Designing a minibinder against a PadR family protein

How can a small helical protein hold on to a surface that mixes exposed tyrosine and proline rings with amides and acids? Covering the rings shelters them from water, but any polar group covered along with them needs a new partner. This is the problem posed by the target, a transcription regulator PadR N-terminal domain-containing protein from Actinomycetota.

The target sequence, which may be one domain of the protein: MPGFGPRRDGGRRARRGDVRTAALLLIAEEPRNGYQIIQELEQRTDGRWKPSPGAIYPALAQLEDEGLIQSSETANGKAFEITDAGRTEAEVAGQRPAPWENEGDQDDPQHDLRRRFGQLGQAIMAVAGTGNTELMAKAAEEVDGLKRRIYQILAES

The starting binder, 85 residues long: SFLEGMSEEELLEYYKKRAIELIKLMAEEMKEVMKESGYSDKEIKMQEEMVERTLEQVENSESVDDVLFYLVDFLAWYEYIVLRR

Every structure and every effect on binding described here is computed, not measured.

At the start, the binder's second helix lays K42, E43, M46 and M50 across target N33, Y35, P53 and Y57. Its third helix runs D73, A76, W77, Y80 and R84 along the target from S52 to D65, while binder D66, F69 and Y70 meet target R8. Each variant is made from the best design so far, the incumbent, and compared with it.

1. What happens with S40->A, in a binder loop? Predicted affinity increases, and the variant becomes the incumbent. The serine only brushes target N33 and N76, and the alanine does much the same, adding a light touch on target G77. The pose shifts, however: binder G38 forms a backbone-to-backbone hydrogen bond with target K78, and binder E43 rests on target Y35 and hydrogen bonds to Y57, while binder D73 leaves target G54. The benefit probably comes from this reseating more than from the methyl group's own contacts.

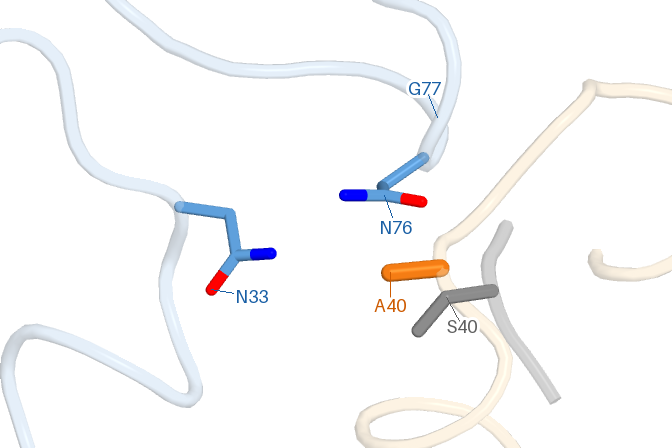
S40->A near target N33, N76 and G77, with the old binder laid onto the new pose, the old side chain gray, the new one orange and the target's residues blue. Only one of the repeated predictions is pictured each time, with dashes for its possible hydrogen bonds; the text follows the consensus of the predictions, so the two can differ.

2. How does the binder fare with V72->I and Y80->E, both in the third helix? It is expected to be a much weaker binder. In the incumbent, V72 has no steady contact with the target, whereas Y80 lies against target Y57 and A61. The variant cannot be placed with confidence, so its contacts are unknown. Trading a ring for a charge at a largely nonpolar patch is the likelier cause, though the two substitutions are not separated.

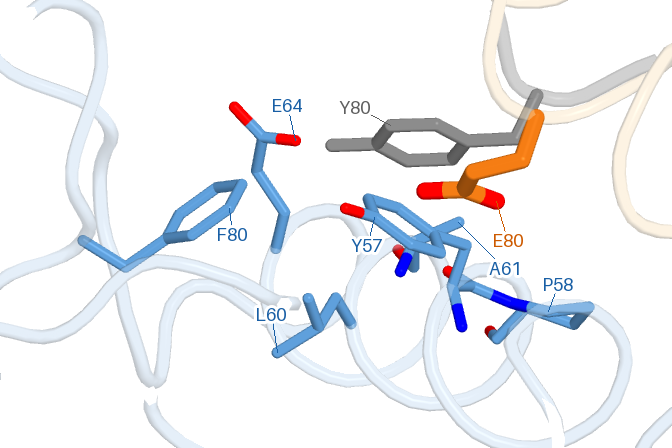
Y80->E, overlaid on the incumbent's pose, with target Y57, P58, A61 and E64.

3. What about A40->P in the loop together with Y80->R? The pair is predicted to be very damaging. No reliable pose emerges to show what replaces the light contacts of binder A40 or the packing of binder Y80. Proline may restrict the loop's backbone, and arginine may be a poor stand-in for a ring beside target Y57 and A61. Either could be responsible.

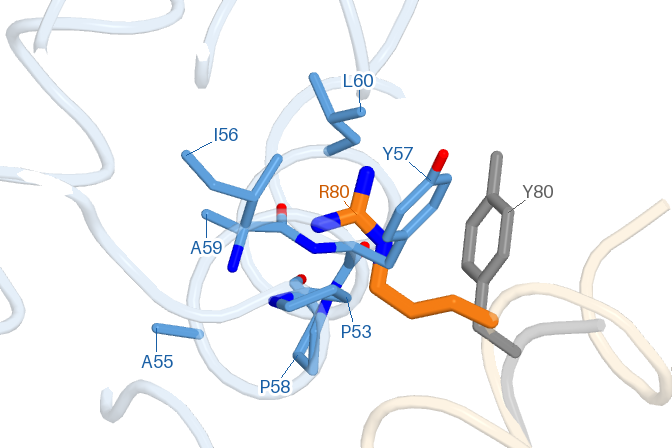
Y80->R, overlaid on the incumbent's pose, with target P53, Y57, P58 and L60.

4. What does Y80->M do by itself? Predicted affinity decreases sharply, and the binder no longer has a well-defined position on the target. Methionine is uncharged and hydrophobic, so unwanted charge cannot be the whole story at binder position 80. Taken with the glutamate and arginine variants, this suggests that target Y57 and A61 call for the broad, rigid shape of the tyrosine.

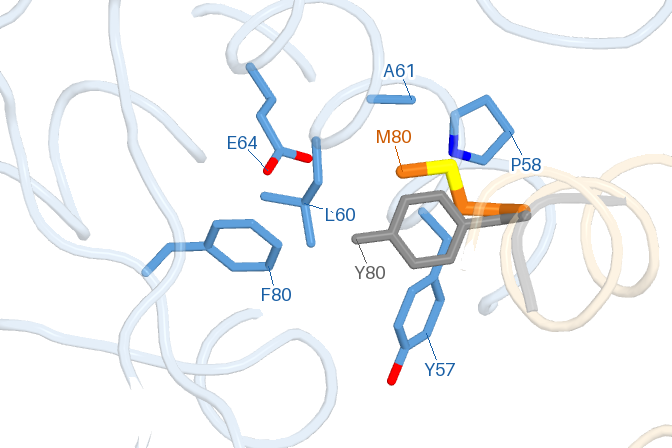
Y80->M, overlaid on the incumbent's pose, with target Y57, P58, A61 and E64.

5. What follows from A40->F in the loop and F69->H in the third helix? The variant underperforms in silico. Binder F40 settles against target N76 and G77, which alanine only grazes, but the pose moves, breaking the bond from binder G38 to target K78 and parting binder M46 from target P53. Binder position 69 has no steady contact in either design. The bulky ring may gain local contact at the expense of the overall fit, although the histidine could also contribute.

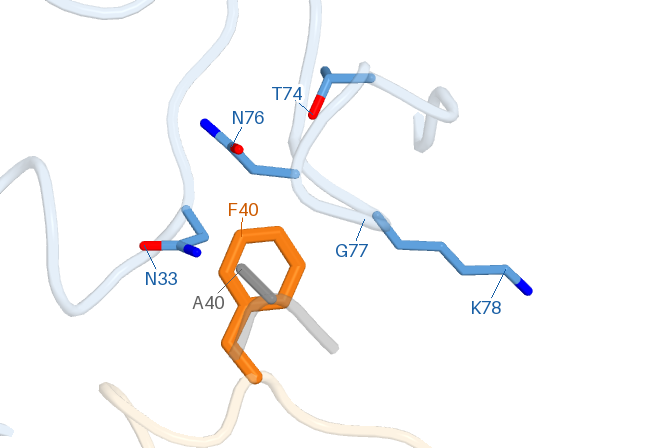
A40->F with target N33, N76, G77 and K78.

6. What is the effect of E4->P, in a loop near the binder's N terminus, with D65->G in its third helix? The combination is computed to be unfavorable. Neither position holds a contact with the target before or after, yet the pose shifts and binder M46 loses target P53. The contacts offer little explanation. Glycine tends to destabilize helices, so an indirect effect through the binder's fold is possible.

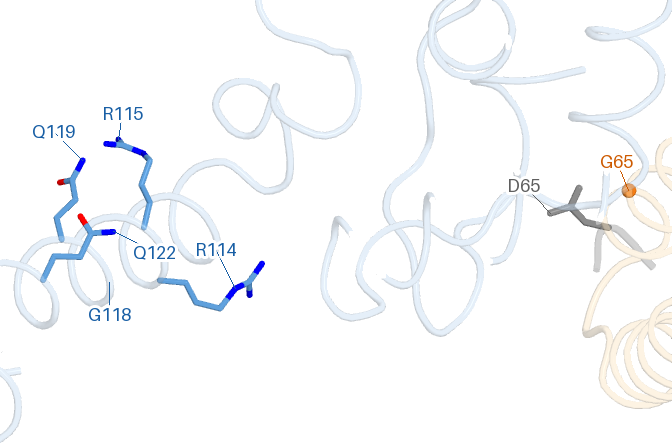
Binder D65->G with target R114, R115, Q119 and Q122.

7. How do K42->S and E43->N, neighbors in the second helix, change matters? The result is expected to be a weaker binder. Serine gives up the lysine's contact with target Y35. Asparagine only skims target N33, N76, G77 and K78, where glutamate lies on target N33 and Y35 and hydrogen bonds to Y57. The shifted pose gains contacts through binder M50 and D73, but loses the backbone bond to target K78 and some of binder M46's packing. Both new side chains may simply be too short for their predecessors' partners.

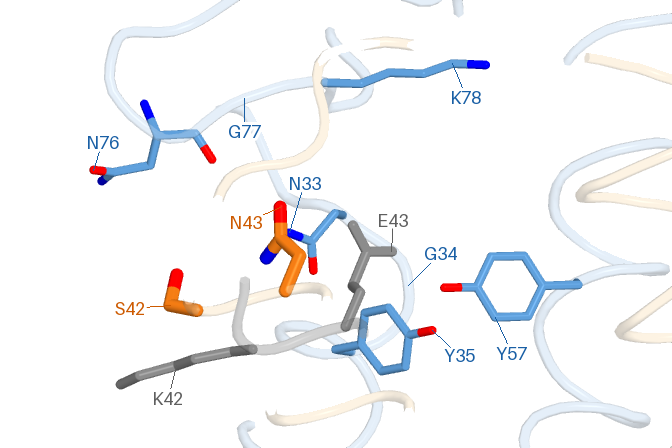
K42->S and E43->N with target N33, Y35, Y57, N76 and K78.

8. What comes of R84->D, at the end of the third helix? Predicted affinity decreases greatly. Binder R84 rests on target A61 and forms salt bridges with target E64 and D65, and with aspartate there is no dependable pose. The likely reason is electrostatic: a short acidic side chain would forfeit both bridges and face two like charges.

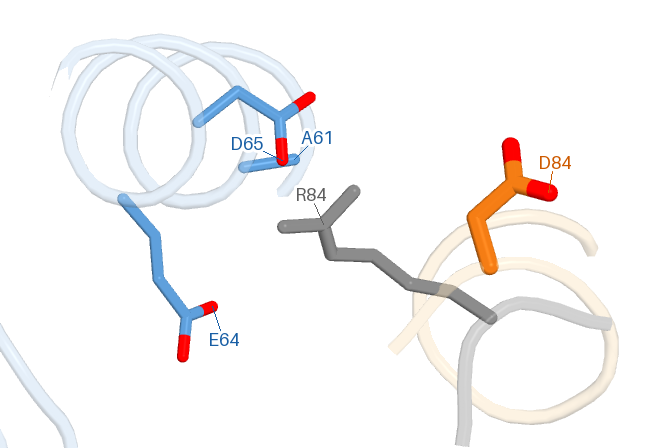
R84->D, overlaid on the incumbent's pose, with target A61, E64 and D65.

9. And if E43->Y is combined with R84->A? This is computed to be strongly unfavorable, and the binder's placement becomes uncertain. Alanine brings no repulsion, but it cannot pair with target E64 and D65. Tyrosine may be too large for the space where binder E43 meets target N33, Y35 and Y57. With two sets of contacts altered at once, the loss cannot be assigned to either.

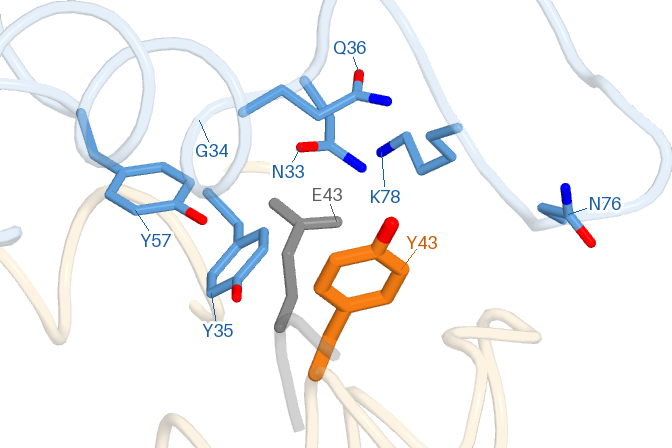
E43->Y, overlaid on the incumbent's pose, with target N33, Y35, Y57 and K78.

10. What results from K42->E in the second helix and F69->D in the third? The variant outperforms the incumbent in silico and replaces it, with S40->A retained. Like the lysine, binder E42 lies against target Y35, but it also hydrogen bonds to target N33 and Q36, whose amides are natural partners for a carboxylate. Binder E43 meanwhile loses its contact with target Y35. The new bonds are a plausible source of the gain. Binder position 69 has no steady contact before or after, though a longer-range attraction between aspartate and the target's arginine-rich N terminus cannot be excluded.

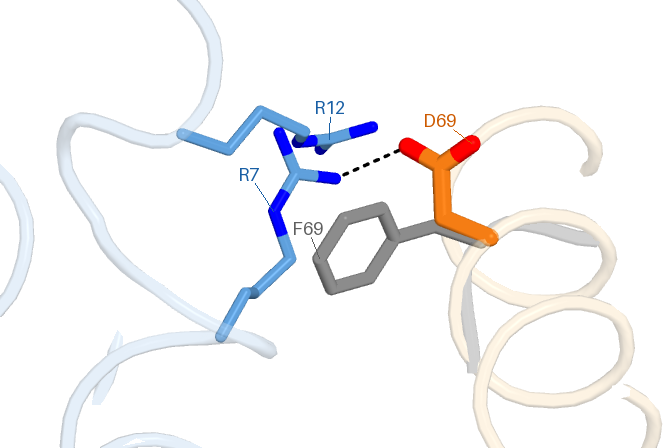
F69->D, with the old binder laid onto the new pose, and target R7 and R12.

11. Where do M50->F in the second helix and W77->F in the third lead? Together they are predicted to be advantageous, and both pass into the new incumbent. Binder F50 covers target S52 as well as the P53 that methionine reaches, and binder F77 keeps the tryptophan's contacts with target P53 and Y57. Target N76 gains packing from binder A40 and a hydrogen bond from binder E42, while binder M46 loses target I38. Aromatic faces suit proline rings, and two phenylalanines may fit around target P53 better than the old pair, but neither is tested alone.

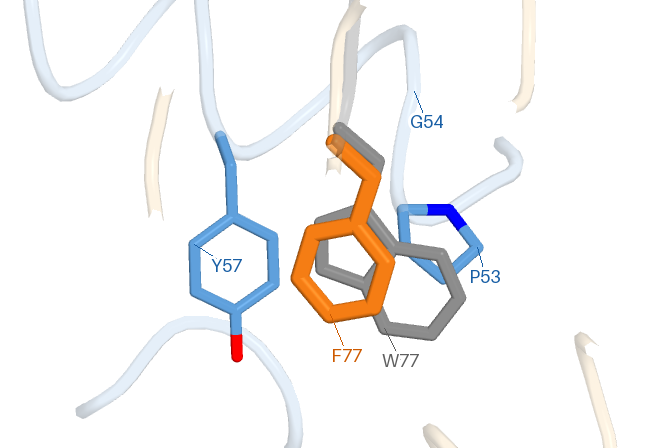
W77->F with target P53, G54 and Y57.

12. How does the binder respond to E43->R? The substitution is predicted to be severely damaging. Binder E43 sits against target N33 and hydrogen bonds to target Y57, while the arginine variant yields no trustworthy pose. Arginine is longer, cannot accept a hydrogen bond with its side chain, and would bring positive charge near target K78, any of which might unseat the binder.

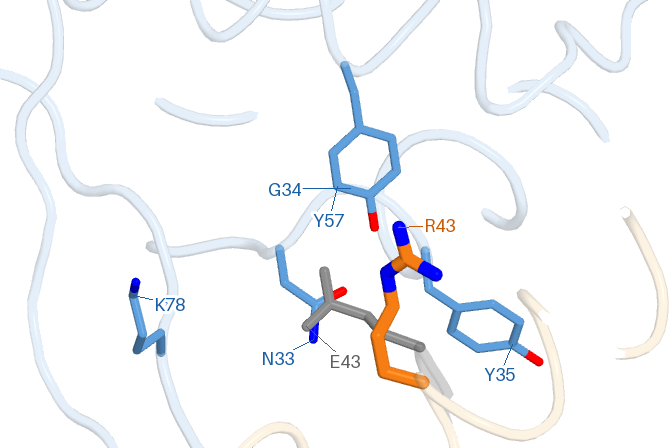
E43->R, overlaid on the incumbent's pose, with target N33, Y35, Y57 and K78.

13. What does E43->Q do at the same position? Predicted affinity decreases, though less than with arginine. Glutamine stays against target N33 but lacks the hydrogen bond to target Y57, and binder E42 loses its bonds to target Q36 and N76. New contacts from binder D73 to target G54 and from binder Y80 to target E64 evidently do not compensate. Since glutamine is nearly the size of glutamate, the carboxylate itself appears to matter.

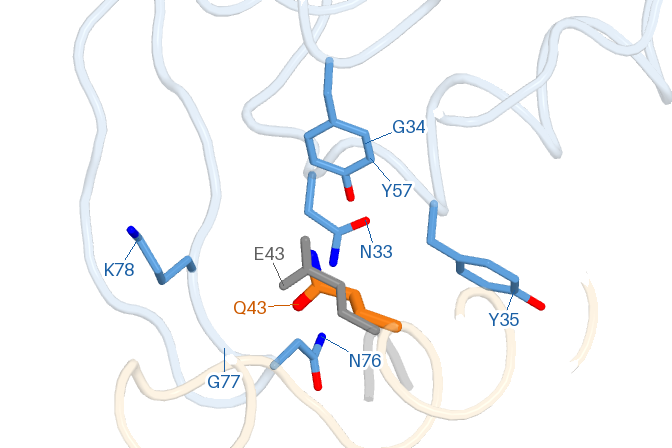
E43->Q with target N33, Y35, Y57, N76 and K78.

14. What happens when E43->K accompanies F50->L? The variant underperforms in silico by a wide margin, and its position on the target is unresolved. Lysine removes the carboxylate that bonds to target Y57, and leucine removes the ring lying over target S52 and P53. The result agrees with the arginine variant in arguing against positive charge at binder position 43, but leucine's share is unknown.

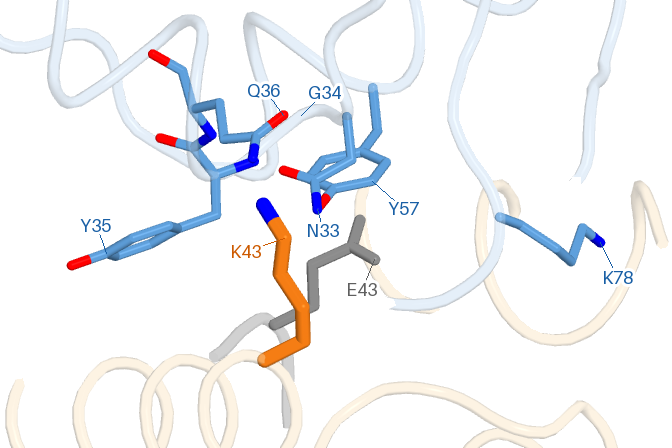
E43->K, overlaid on the incumbent's pose, with target N33, Y35, Y57 and K78.

15. What is the consequence of D73->L in the third helix? It is computed to be unfavorable, and the incumbent stays. The aspartate hydrogen bonds to target S52, whereas leucine leans on target R8 and G54. Farther away, binder A40 loses target N76, and binder E42 loses its bonds to target Q36 and N76. The added nonpolar contact seems not to repay the lost hydrogen bonds.

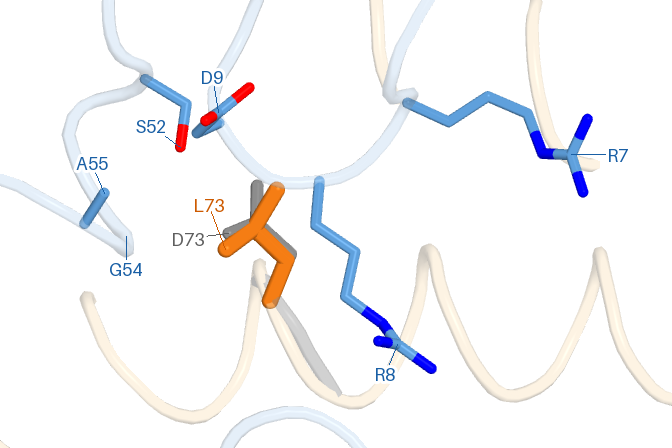
D73->L, with the old binder laid onto the new pose, and target R8, S52 and G54.

The best design is variant 11, which carries S40->A, K42->E, M50->F, F69->D and W77->F. It is expected to be a much stronger binder than the starting design, and its interface is predicted with confidence.

Its sequence: SFLEGMSEEELLEYYKKRAIELIKLMAEEMKEVMKESGYADEEIKMQEEFVERTLEQVENSESVDDVLDYLVDFLAFYEYIVLRR

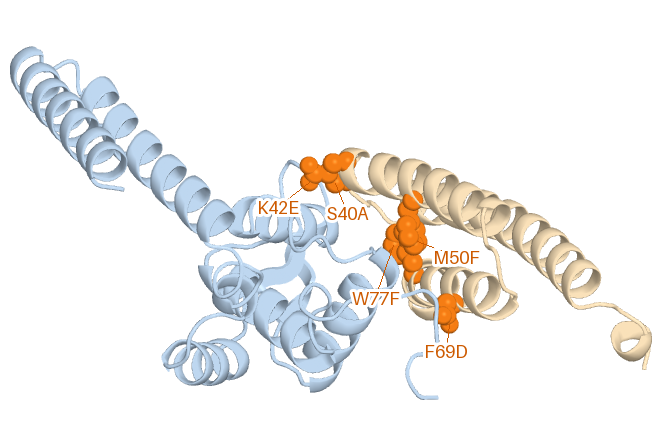
The whole final complex, with the target pale blue, the binder pale orange and the side chains that differ from the start as orange spheres.

Against this target, the predictions favor a hydrophobic, largely aromatic center. Binder M46, F50, F77 and Y80 together cover target Y35, P53, Y57 and A61, and the small binder A76 sits against target G54. The evidence is clearest for the tyrosine at binder position 80, which even methionine fails to replace.

Around that center, they favor matched polar partners: binder E42 for target N33, Q36 and N76, binder E43 for target Y57, binder D73 for target S52, and binder R84 for target E64 and D65. Alanine is favored at binder position 40, in a loop where G38 bonds to the backbone of target K78. The changes to avoid are removing the ring at binder position 80, neutralizing or reversing the charge at 43, making 84 acidic, and trading the hydrogen bond at 73 for nonpolar bulk. On the less certain evidence of paired substitutions, the predictions also disfavor proline or a large ring at 40 and shortened side chains at 42 and 43.